The target is a PIN domain-containing protein from Microcystis: MNREPIVIDTNVFISFALSSTTTPALAVEYAINNFIILQSPATIGELVTKLLLPKFERYITLEQRRQLLVRILEISLLIRPTDHTEICRDRDDNKFLNLATSGEARYLITGDNDLLILQRYGKTEIVTPREFLKIVRR

The starting binder is a 115-residue nanobody: QVQLQESGGGLVQAGGSLRLSCAVSGIYFFFQPLYWYRQAPGKQRELVAIINMFGIADYADSAKGRFTISRDNTKNTVYLQMDNLKPEDTAVYYCNALKDGEEYWGQGTQVTVSS

Modelled complex:
């Protein structure tokens, strides 16, 4: 029984870290349980950088954030993308498209309008956390 | 398959203490918030405590200051330490987890507090 690959935008992971009851958190939980979460060196770098920002200390300690990073990486499949797309104006967003294409992801979960406007990229459906949950809970 | 198994219940005199345990399998335990509920005879099941993946807890008013929820992510176990027990705490105590919008419950463990 093969779980399908999925890509999750960094900010959706951050939302999951901050609360377990929000729509982004529920989407991440579902993905953890039912999909193979993909990561690349570029997406890992961004997650480390953003999750360890000092502004989160008042909500979750540095050690808690490091524990979360380790656990996310333990369950993720590392992909080294070979595609280099320049479709999105924000170059930081292209890392998710490259990962999704290289890993043949079924979904890319994001709240970023620059990605969402594409709706689909190759075989990958680009969805909000809310849209993702509506699709998979059917 | 998600499985939850409570233990540690029993008979205790008022003012005493008990520690409940719940062993959990079939989920990625670290990422899951975990819950303790209780149900007294003739009453509806009520929330007692919640603990998130970081060990941050929240309590019902009836439990605040007397009960402590904790988790051990290496043993996939959640605990409820109950101190200064009162006859009103007599109930079946249940461990609960959510996975993909579905609730899973243990069989419950009886706590009886005599005056």
């Amino acid at each position: 029984m093969n779980r399908e690959p999925i890509v999750i935008d960094t900010n959706v992971f951050i939302s999951f870290a901050l609360s377990s009851t929000t729509t982004p958190a529920l989407a991440v939980e579902y993905a953890i349980n039912n999909f193979i979460i993909l990561q690349s060196p570029a997406t890992i770098g961004e997650l480390v950088t953003k999750l360890l920002l000092p502004k989160f200390e008042r909500y979750i300690t540095l050690e808690q954030r490091r524990q979360l990073l380790v656990r996310i990486l333990e369950i993720s499949l590392l992909i080294r993308p070979t595609d280099h797309t320049e479709i999105c104006r924000d170059r930081d967003d292209n890392k998710f498209l490259n990962l999704a294409t290289s890993g043949e992801a079924r979904y890319l979960i994001t709240g970023d309008n620059d990605l969402l406007i594409l709706q689909r990229y190759g075989k990958t459906e680009i969805v909000t956390p809310r849209e993702f949950l509506k699709i998979v809970r059917r | 398959q998600v499985q939850l198994q409570e233990s540690g219940g029993g008979l205790v005199q008022a003012g005493g203490s008990l520690r409940l345990s719940c062993a959990v399998s079939g989920i990625y335990f670290f990422f899951q918030p975990l819950y303790w509920y209780r149900q007294a005879p003739g009453k509806q099941r009520e929330l007692v405590a919640i603990i998130n993946m970081f060990g941050i807890a929240d309590y019902a008013d009836s439990a605040k200051g007397r009960f402590t929820i904790s988790r051990d992510n290496t043993k996939n176990t959640v605990y409820l330490q109950m101190d200064n027990l009162k006859p009103e705490d007599t109930a079946v105590y249940y461990c609960n987890a959510l996975k993909d919008g579905e609730e899973y419950w243990g069989q419950g463990t009886q706590v009886t507090v005599s005056s």

The site is mostly helical. The binder's CDR1 loop covers a hydrophobic patch around the target's Phe16, Ile32, Leu68, Ile72 and Ile75, CDR2 reaches the target's Ile60 and Gln64, and CDR3 meets its Tyr30, Asn33 and Asn34. Numbering is sequential along each chain, not by an antibody scheme.

All structures here are computer models, and all outcomes are predictions drawn from them, not measurements. Each step makes swaps in the reference, the best binder so far, and is compared with it.

## Step 1: Positions 28, 31, 98 and 100

Problem: Tyr28 rests on the target's Ile32 and Ile75, Phe31 fills its hydrophobic patch, Leu98 grazes its Glu29, and Asp100 hydrogen-bonds to its Asn33 and Asn34. What follows from swapping Tyr28 to Phe, Phe31 to Leu, Leu98 to His and Asp100 to Glu?

Solution: The variant is a poorer predicted binder, with no reliable pose. Leucine may underfill the patch, but any of the swaps could be responsible.

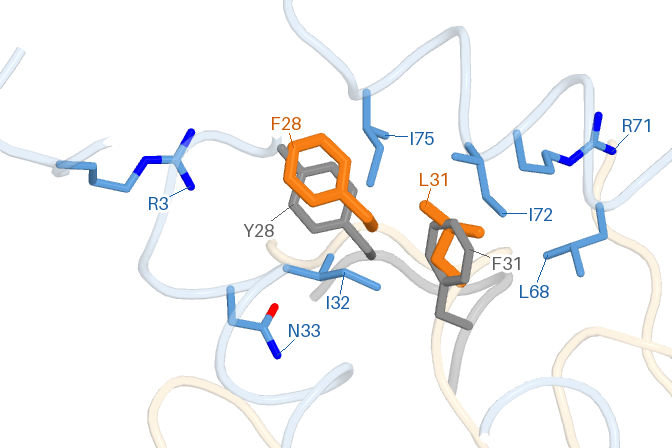
Phe31 to Leu and Tyr28 to Phe near target Ile32, Leu68 and Ile75, with old side chains gray, new ones orange and target residues blue. The close-ups each come from a single predicted structure, whose polar contacts are dashed; a bond that most other predictions lack is treated as absent in the text.

## Step 2: Position 31

Problem: Phe31 contacts the target's Phe16, Ile32, Leu68, Arg71, Ile72 and Ile75. How does Phe31 to Tyr fare?

Solution: One added hydroxyl makes a poorer predicted binder that cannot be placed with confidence. Burying a polar group among these largely oily side chains is probably costly.

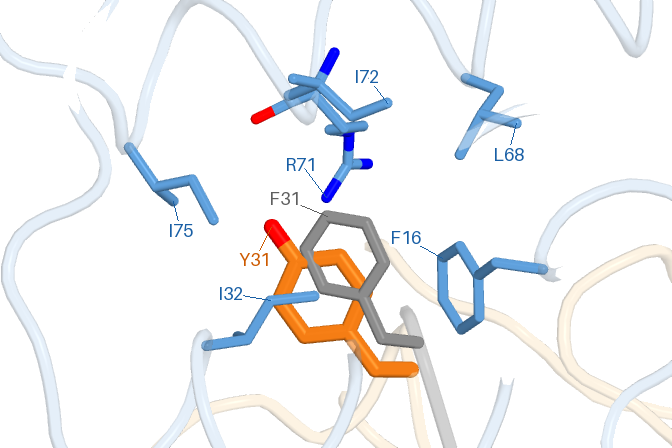
Phe31 to Tyr, laid onto the reference pose, among target Phe16, Ile32, Leu68 and Ile72.

## Step 3: Positions 28 and 57

Problem: Tyr28 lies against the target's Ile32 and Ile75, while Ala57 makes no lasting contact. What do Tyr28 to Phe and Ala57 to Thr do?

Solution: They give a poorer predicted binder with an uncertain pose. The contacts do not explain why.

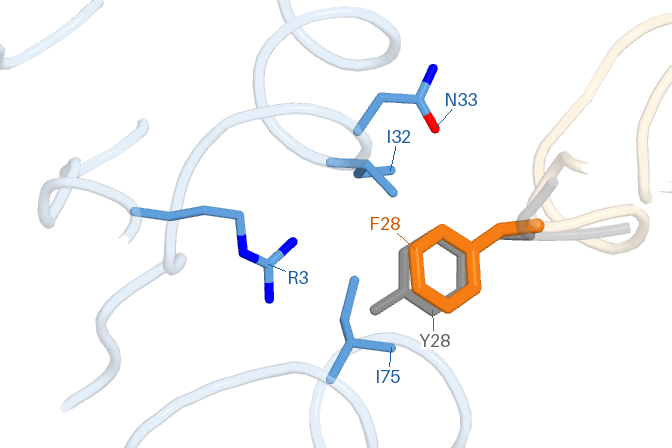
Tyr28 to Phe beside target Ile32 and Ile75.

## Step 4: Positions 31, 32, 53 and 100

Problem: Phe31 and Met53 share the target's Phe16 and Leu68, Gln32 hydrogen-bonds to its Glu29, and Asp100 to its Asn33 and Asn34. What about Phe31 to Trp, Gln32 to His, Met53 to Phe and Asp100 to Gln?

Solution: This is a poorer predicted binder, and no dependable pose emerges. Two bulkier side chains may crowd the same patch, though neither is tested alone.

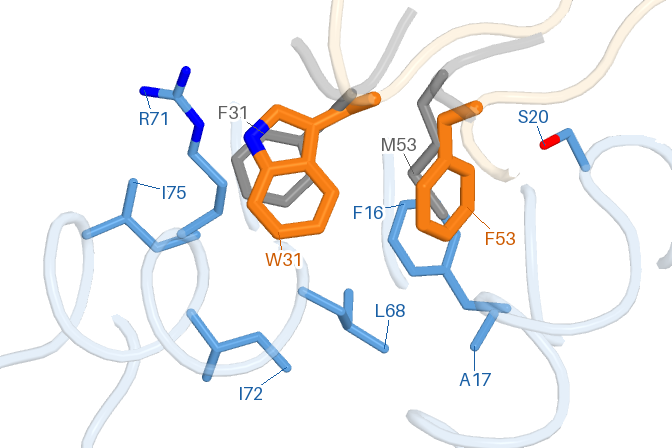
Phe31 to Trp and Met53 to Phe near target Phe16, Ala17 and Leu68.

## Step 5: Positions 30 and 100

Problem: Phe30 leans on the target's Gln67, Leu68 and Arg71, and Asp100 bonds to its Asn33 and Asn34. How do Phe30 to Ile and Asp100 to Glu compare?

Solution: The pair yields a poorer predicted binder whose position is unresolved. Isoleucine may cover the helix less well than a flat ring, or glutamate may overshoot the asparagines.

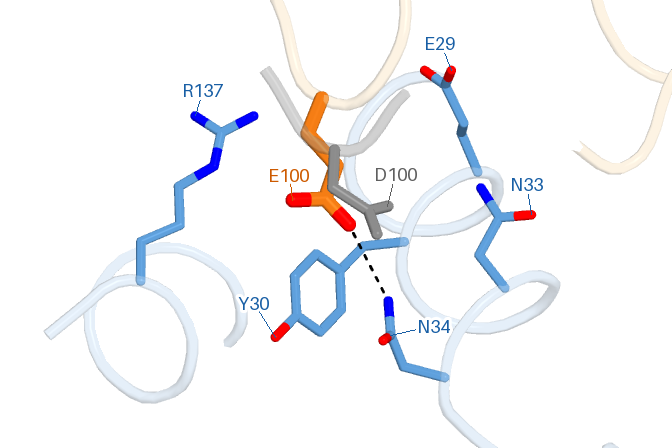
Asp100 to Glu beside target Tyr30, Asn33 and Asn34.

## Step 6: Position 28

Problem: Tyr28 touches the target's Ile32 and Ile75. What is the effect of Tyr28 to Ile?

Solution: The variant is a comparable predicted binder, and the reference stays. Ile28 only brushes the target's Ile32 and Asn33. Elsewhere, the binder's Pro33 and Phe54 gain contact with the target's Ser20 and Ala17, respectively, while Phe30 leaves the target's Gln67. The ring at 28 seems dispensable.

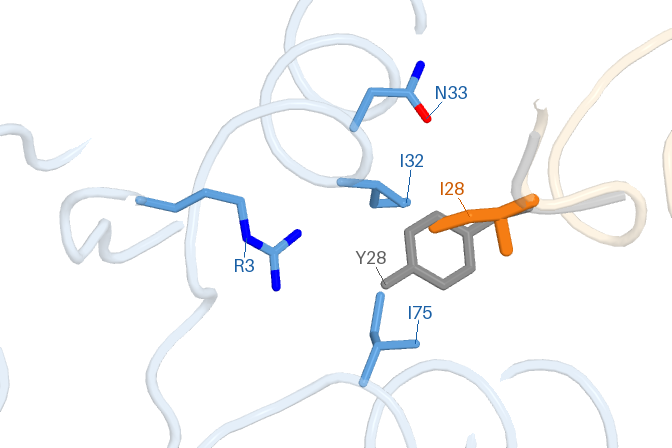
Tyr28 to Ile near target Ile32, Asn33 and Ile75.

## Step 7: Positions 28, 30, 54 and 100

Problem: Tyr28 meets the target's Ile32 and Ile75, Phe30 its Leu68 and Arg71, Phe54 its Ile60, Gln64 and Leu68, and Asp100 its Asn33 and Asn34. What comes of Tyr28 to Phe, Phe30 to Arg, Phe54 to Thr and Asp100 to Leu?

Solution: A poorer predicted binder results, without a trustworthy pose. Possible causes include repulsion between Arg30 and the target's Arg71, and leucine's inability to make side-chain hydrogen bonds.

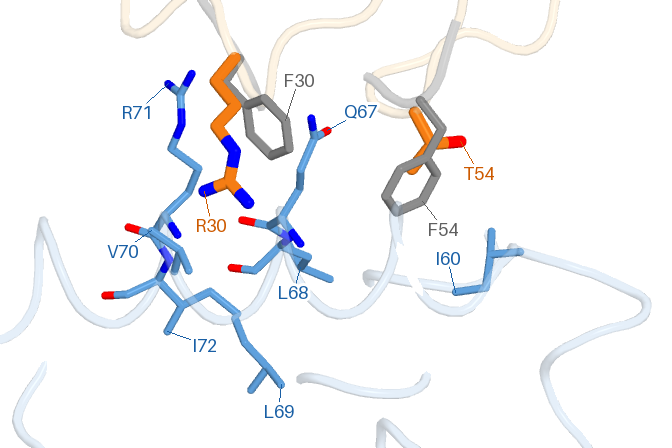
Phe30 to Arg and Phe54 to Thr, laid onto the reference pose, near target Ile60, Leu68 and Arg71.

## Step 8: Position 53

Problem: Met53 lies on the target's Phe16 and Leu68. What does Met53 to Ala do?

Solution: It makes a poorer predicted binder with no settled pose. Position 53 apparently needs a side chain long enough to reach the target.

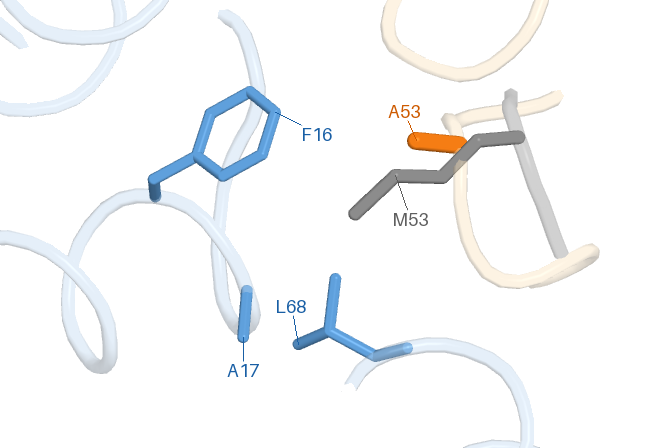
Met53 to Ala near target Phe16, Ala17 and Leu68.

## Step 9: Positions 54 and 56

Problem: Phe54 rests against the target's Ile60, Gln64 and Leu68, with a backbone hydrogen bond to Gln64, and Ile56 skims its Tyr59. What happens with Phe54 to His and Ile56 to Asn?

Solution: This is a far better predicted binder and becomes the reference. His54 keeps the old contacts and adds a hydrogen bond to the backbone of the target's Ala17. Asn56 bonds to the target's Tyr59 backbone and to its Gln64. The binder's Pro33 now meets the target's Ser20, and Met53 its Ala17. Together the swaps probably satisfy polar groups that hydrophobic side chains could not.

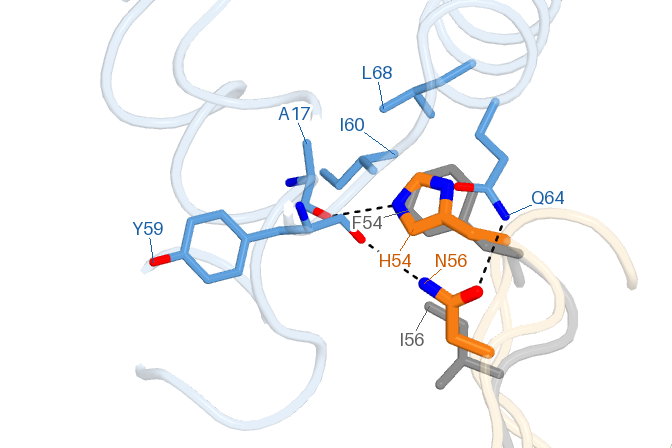
Phe54 to His and Ile56 to Asn with target Ala17, Tyr59 and Gln64.

## Step 10: Positions 31 and 99 to 101

Problem: Phe31 occupies the hydrophobic patch, Lys99 touches the target's Asn33, Asp100 bonds to its Asn33 and Asn34, and Gly101 grazes its Arg137. What about Phe31 to Arg, Lys99 to Tyr, Asp100 to Glu and Gly101 to Ser?

Solution: These make a far poorer predicted binder, which cannot be reliably placed. A charge in place of the buried ring is a plausible cause, though not an isolated one.

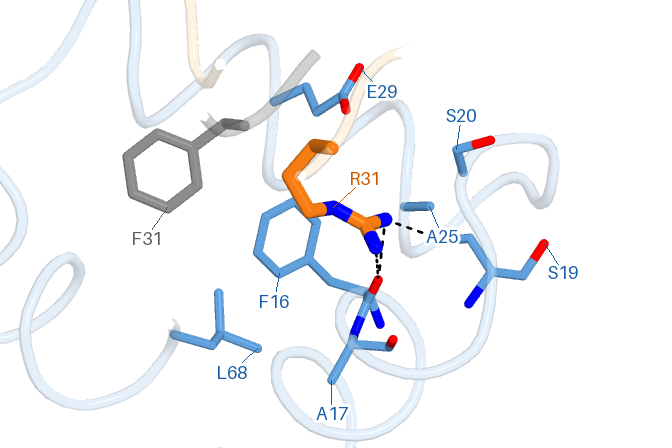
Phe31 to Arg near target Phe16, Glu29 and Leu68.

## Step 11: Position 53

Problem: Met53 now touches the target's Phe16, Ala17 and Leu68. How does Met53 to Arg fare?

Solution: Arginine gives a better predicted binder, the new reference. It still lies against the target's Phe16 and hydrogen-bonds to the backbone of both Phe16 and Ser19. Its long stem likely preserves some packing while its tip reaches carbonyl oxygens, outweighing the lost contact with Ala17 and Leu68.

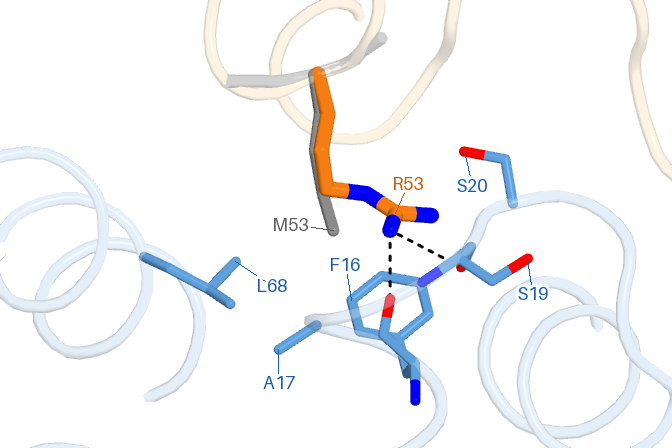
Met53 to Arg with target Phe16, Ser19 and Ser20.

## Step 12: Positions 28, 53, 100 and 103

Problem: Tyr28 touches the target's Ile32, Arg53 bonds to its Phe16 and Ser19 backbone, Asp100 bonds to its Asn33 and Asn34, and Glu103 has no regular partner. What follows from Tyr28 to Asn, Arg53 to Met, Asp100 to Phe and Glu103 to Gln?

Solution: The result is a far poorer predicted binder. Asn28 still touches the target's Ile32 and Gln103 stays clear. Met53 loses arginine's hydrogen bonds, and Phe100 lies on the target's Glu29 and Tyr30 without bonding to the asparagines. His54 also slips off the target's Leu68. Trading hydrogen bonds for packing probably accounts for the drop.

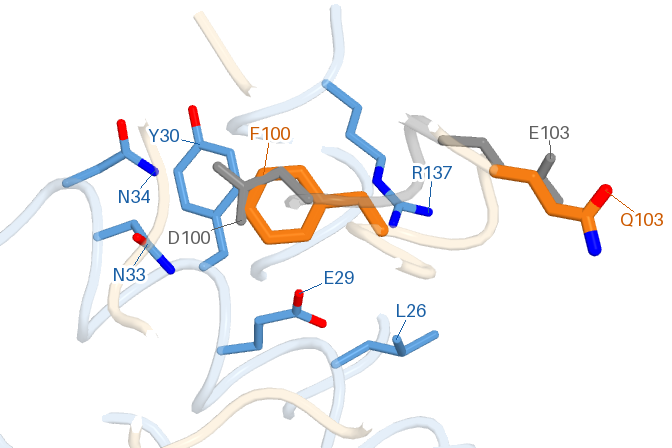
Asp100 to Phe and Glu103 to Gln near target Tyr30, Asn33 and Asn34.

## Step 13: Positions 28, 33, 99 and 100

Problem: Tyr28 meets the target's Ile32, Pro33 its Ser20, and Asp100 its Asn33 and Asn34, while Lys99 brushes its Glu29 and Asn33. What do Tyr28 to Thr, Pro33 to Gln, Lys99 to His and Asp100 to Trp do?

Solution: They produce a far poorer predicted binder with no clear pose. Tryptophan cannot mimic aspartate's hydrogen bonding, and losing proline may loosen CDR1, but the effects are inseparable.

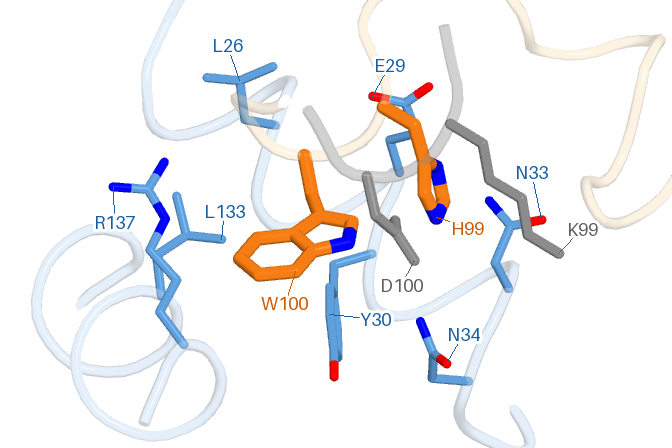
Asp100 to Trp and Lys99 to His near target Glu29, Tyr30 and Asn33.

## Step 14: Positions 30, 53, 54 and 100

Problem: Phe30 covers the target's Gln67, Leu68 and Arg71. Arg53 and His54 bond to its backbone around Ala17, and Asp100 to its Asn33 and Asn34. How do Phe30 to Glu, Arg53 to Tyr, His54 to Ser and Asp100 to His compare?

Solution: Here too is a far poorer predicted binder, its placement in doubt. Disturbing all three loops at once likely removes too much support.

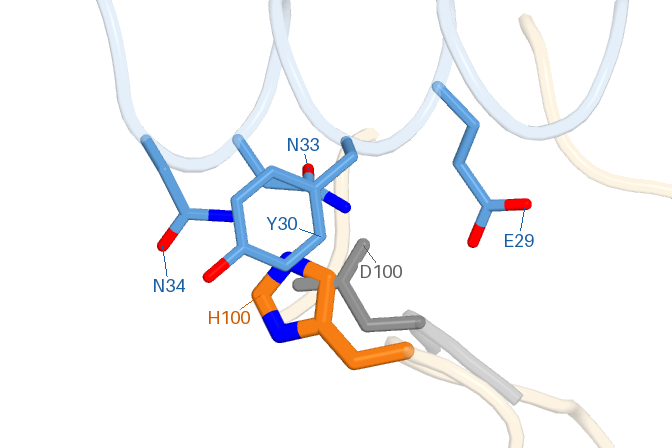
Asp100 to His, laid onto the reference pose, beside target Tyr30, Asn33 and Asn34.

## Step 15: Positions 28, 32, 58 and 98

Problem: Tyr28 touches the target's Ile32, Gln32 hydrogen-bonds to its Glu29, Leu98 grazes that glutamate, and Asp58 makes no lasting contact. What comes of Tyr28 to Asn, Gln32 to Ser, Asp58 to Glu and Leu98 to Lys?

Solution: The variant is a better predicted binder and takes over as the reference. Asn28 only skims the target, Ser32 and Glu58 stay off it, and Lys98 lightly touches its Glu29. A positive charge near that glutamate may help, but the contacts do not explain the gain or single out a swap.

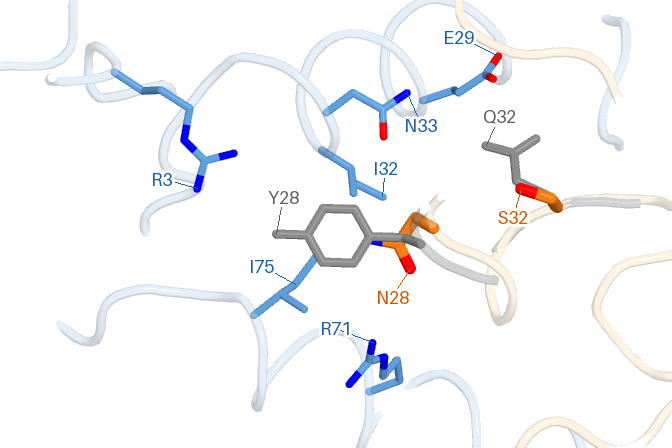
Tyr28 to Asn and Gln32 to Ser near target Glu29, Ile32 and Asn33.

## Step 16: Positions 53 and 54

Problem: Arg53 bonds to the target's Phe16 and Ser19 backbone and now to its Ser20, while His54 bonds to its Ala17 backbone. What happens with Arg53 to Met and His54 to Phe?

Solution: Restoring the original pair gives a far poorer predicted binder. Both residues still fit against the target, and Asn28 gains contact with its Ile32, but those hydrogen bonds vanish. Packing alone seems unable to replace them.

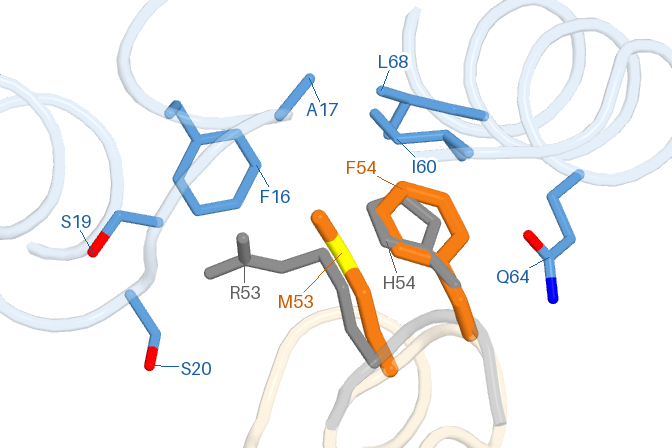
His54 to Phe and Arg53 to Met near target Phe16, Ala17, Ser19 and Ser20.

## Step 17: Positions 31 and 54

Problem: Phe31 sits in the hydrophobic patch, and His54 bonds to the target's Ala17 backbone while touching its Ile60, Gln64 and Leu68. What about Phe31 to Leu and His54 to Asp?

Solution: A far poorer predicted binder emerges, lacking a credible pose. Leucine offers less surface, and charged aspartate cannot donate a hydrogen bond to a carbonyl. Either could matter.

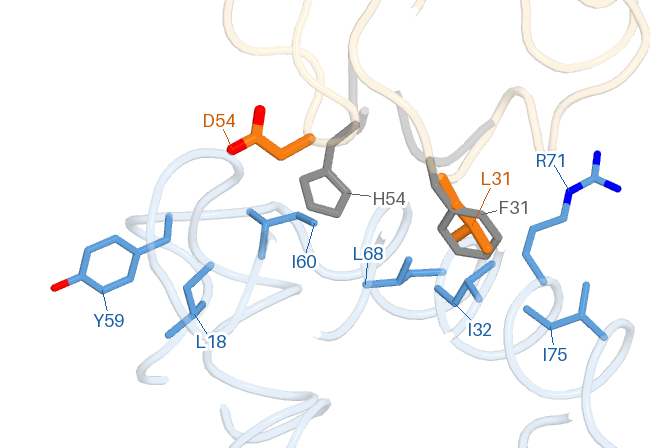
Phe31 to Leu and His54 to Asp near target Ile32, Ile60 and Leu68.

## Step 18: Positions 31 and 99

Problem: Phe31 is surrounded by the target's hydrophobic side chains, and Lys99 brushes its Glu29 and Asn33. What do Phe31 to His and Lys99 to Gln do?

Solution: The pair makes a far poorer predicted binder with an undetermined pose. A polar ring probably suits the patch badly, although losing lysine's charge may contribute.

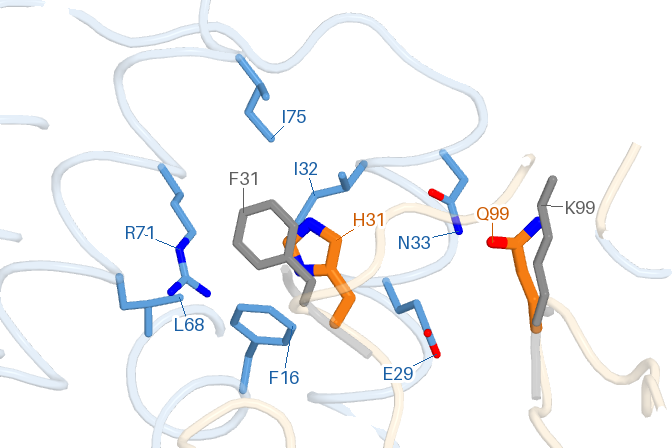
Phe31 to His and Lys99 to Gln near target Phe16, Glu29 and Ile32.

## What the target wants

The best design comes from step 15 and also carries the swaps of steps 9 and 11. It is a far better predicted binder than the start, with a confidently modelled interface: QVQLQESGGGLVQAGGSLRLSCAVSGINFFFSPLYWYRQAPGKQRELVAIINRHGNAEYADSAKGRFTISRDNTKNTVYLQMDNLKPEDTAVYYCNAKKDGEEYWGQGTQVTVSS

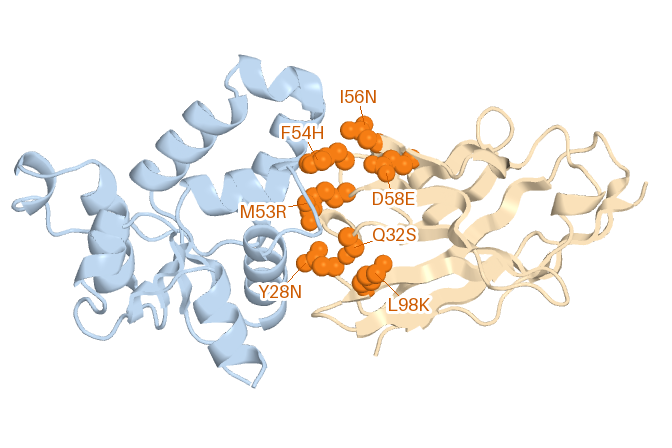
The final complex, with the target pale blue, the binder pale orange and side chains that differ from the start as orange spheres.

The predictions favor a hydrophobic core bordered by hydrogen bonds. In the binder's CDR1, Phe31 fills the target's oily patch, Phe30 covers the adjoining helix, and Pro33 meets the target's Ser20. Position 28 needs no ring, and Gln32's hydrogen bond appears expendable.

In CDR2, they favor side chains that bond to the target's backbone: a long donor, Arg53, for Phe16 and Ser19; a polar ring, His54, for Ala17; and a small amide, Asn56, for Tyr59. In CDR3, they favor the short, acidic Asp100 facing the target's Asn33 and Asn34, despite the like charge of its nearby Glu29.

The changes to avoid are replacing Phe31, where even tyrosine is a poorer predicted binder, cutting position 53 short, and returning CDR2 to purely hydrophobic contacts. Every variant lacking Phe30 or Asp100 is also a poorer predicted binder, though neither residue is ever swapped alone.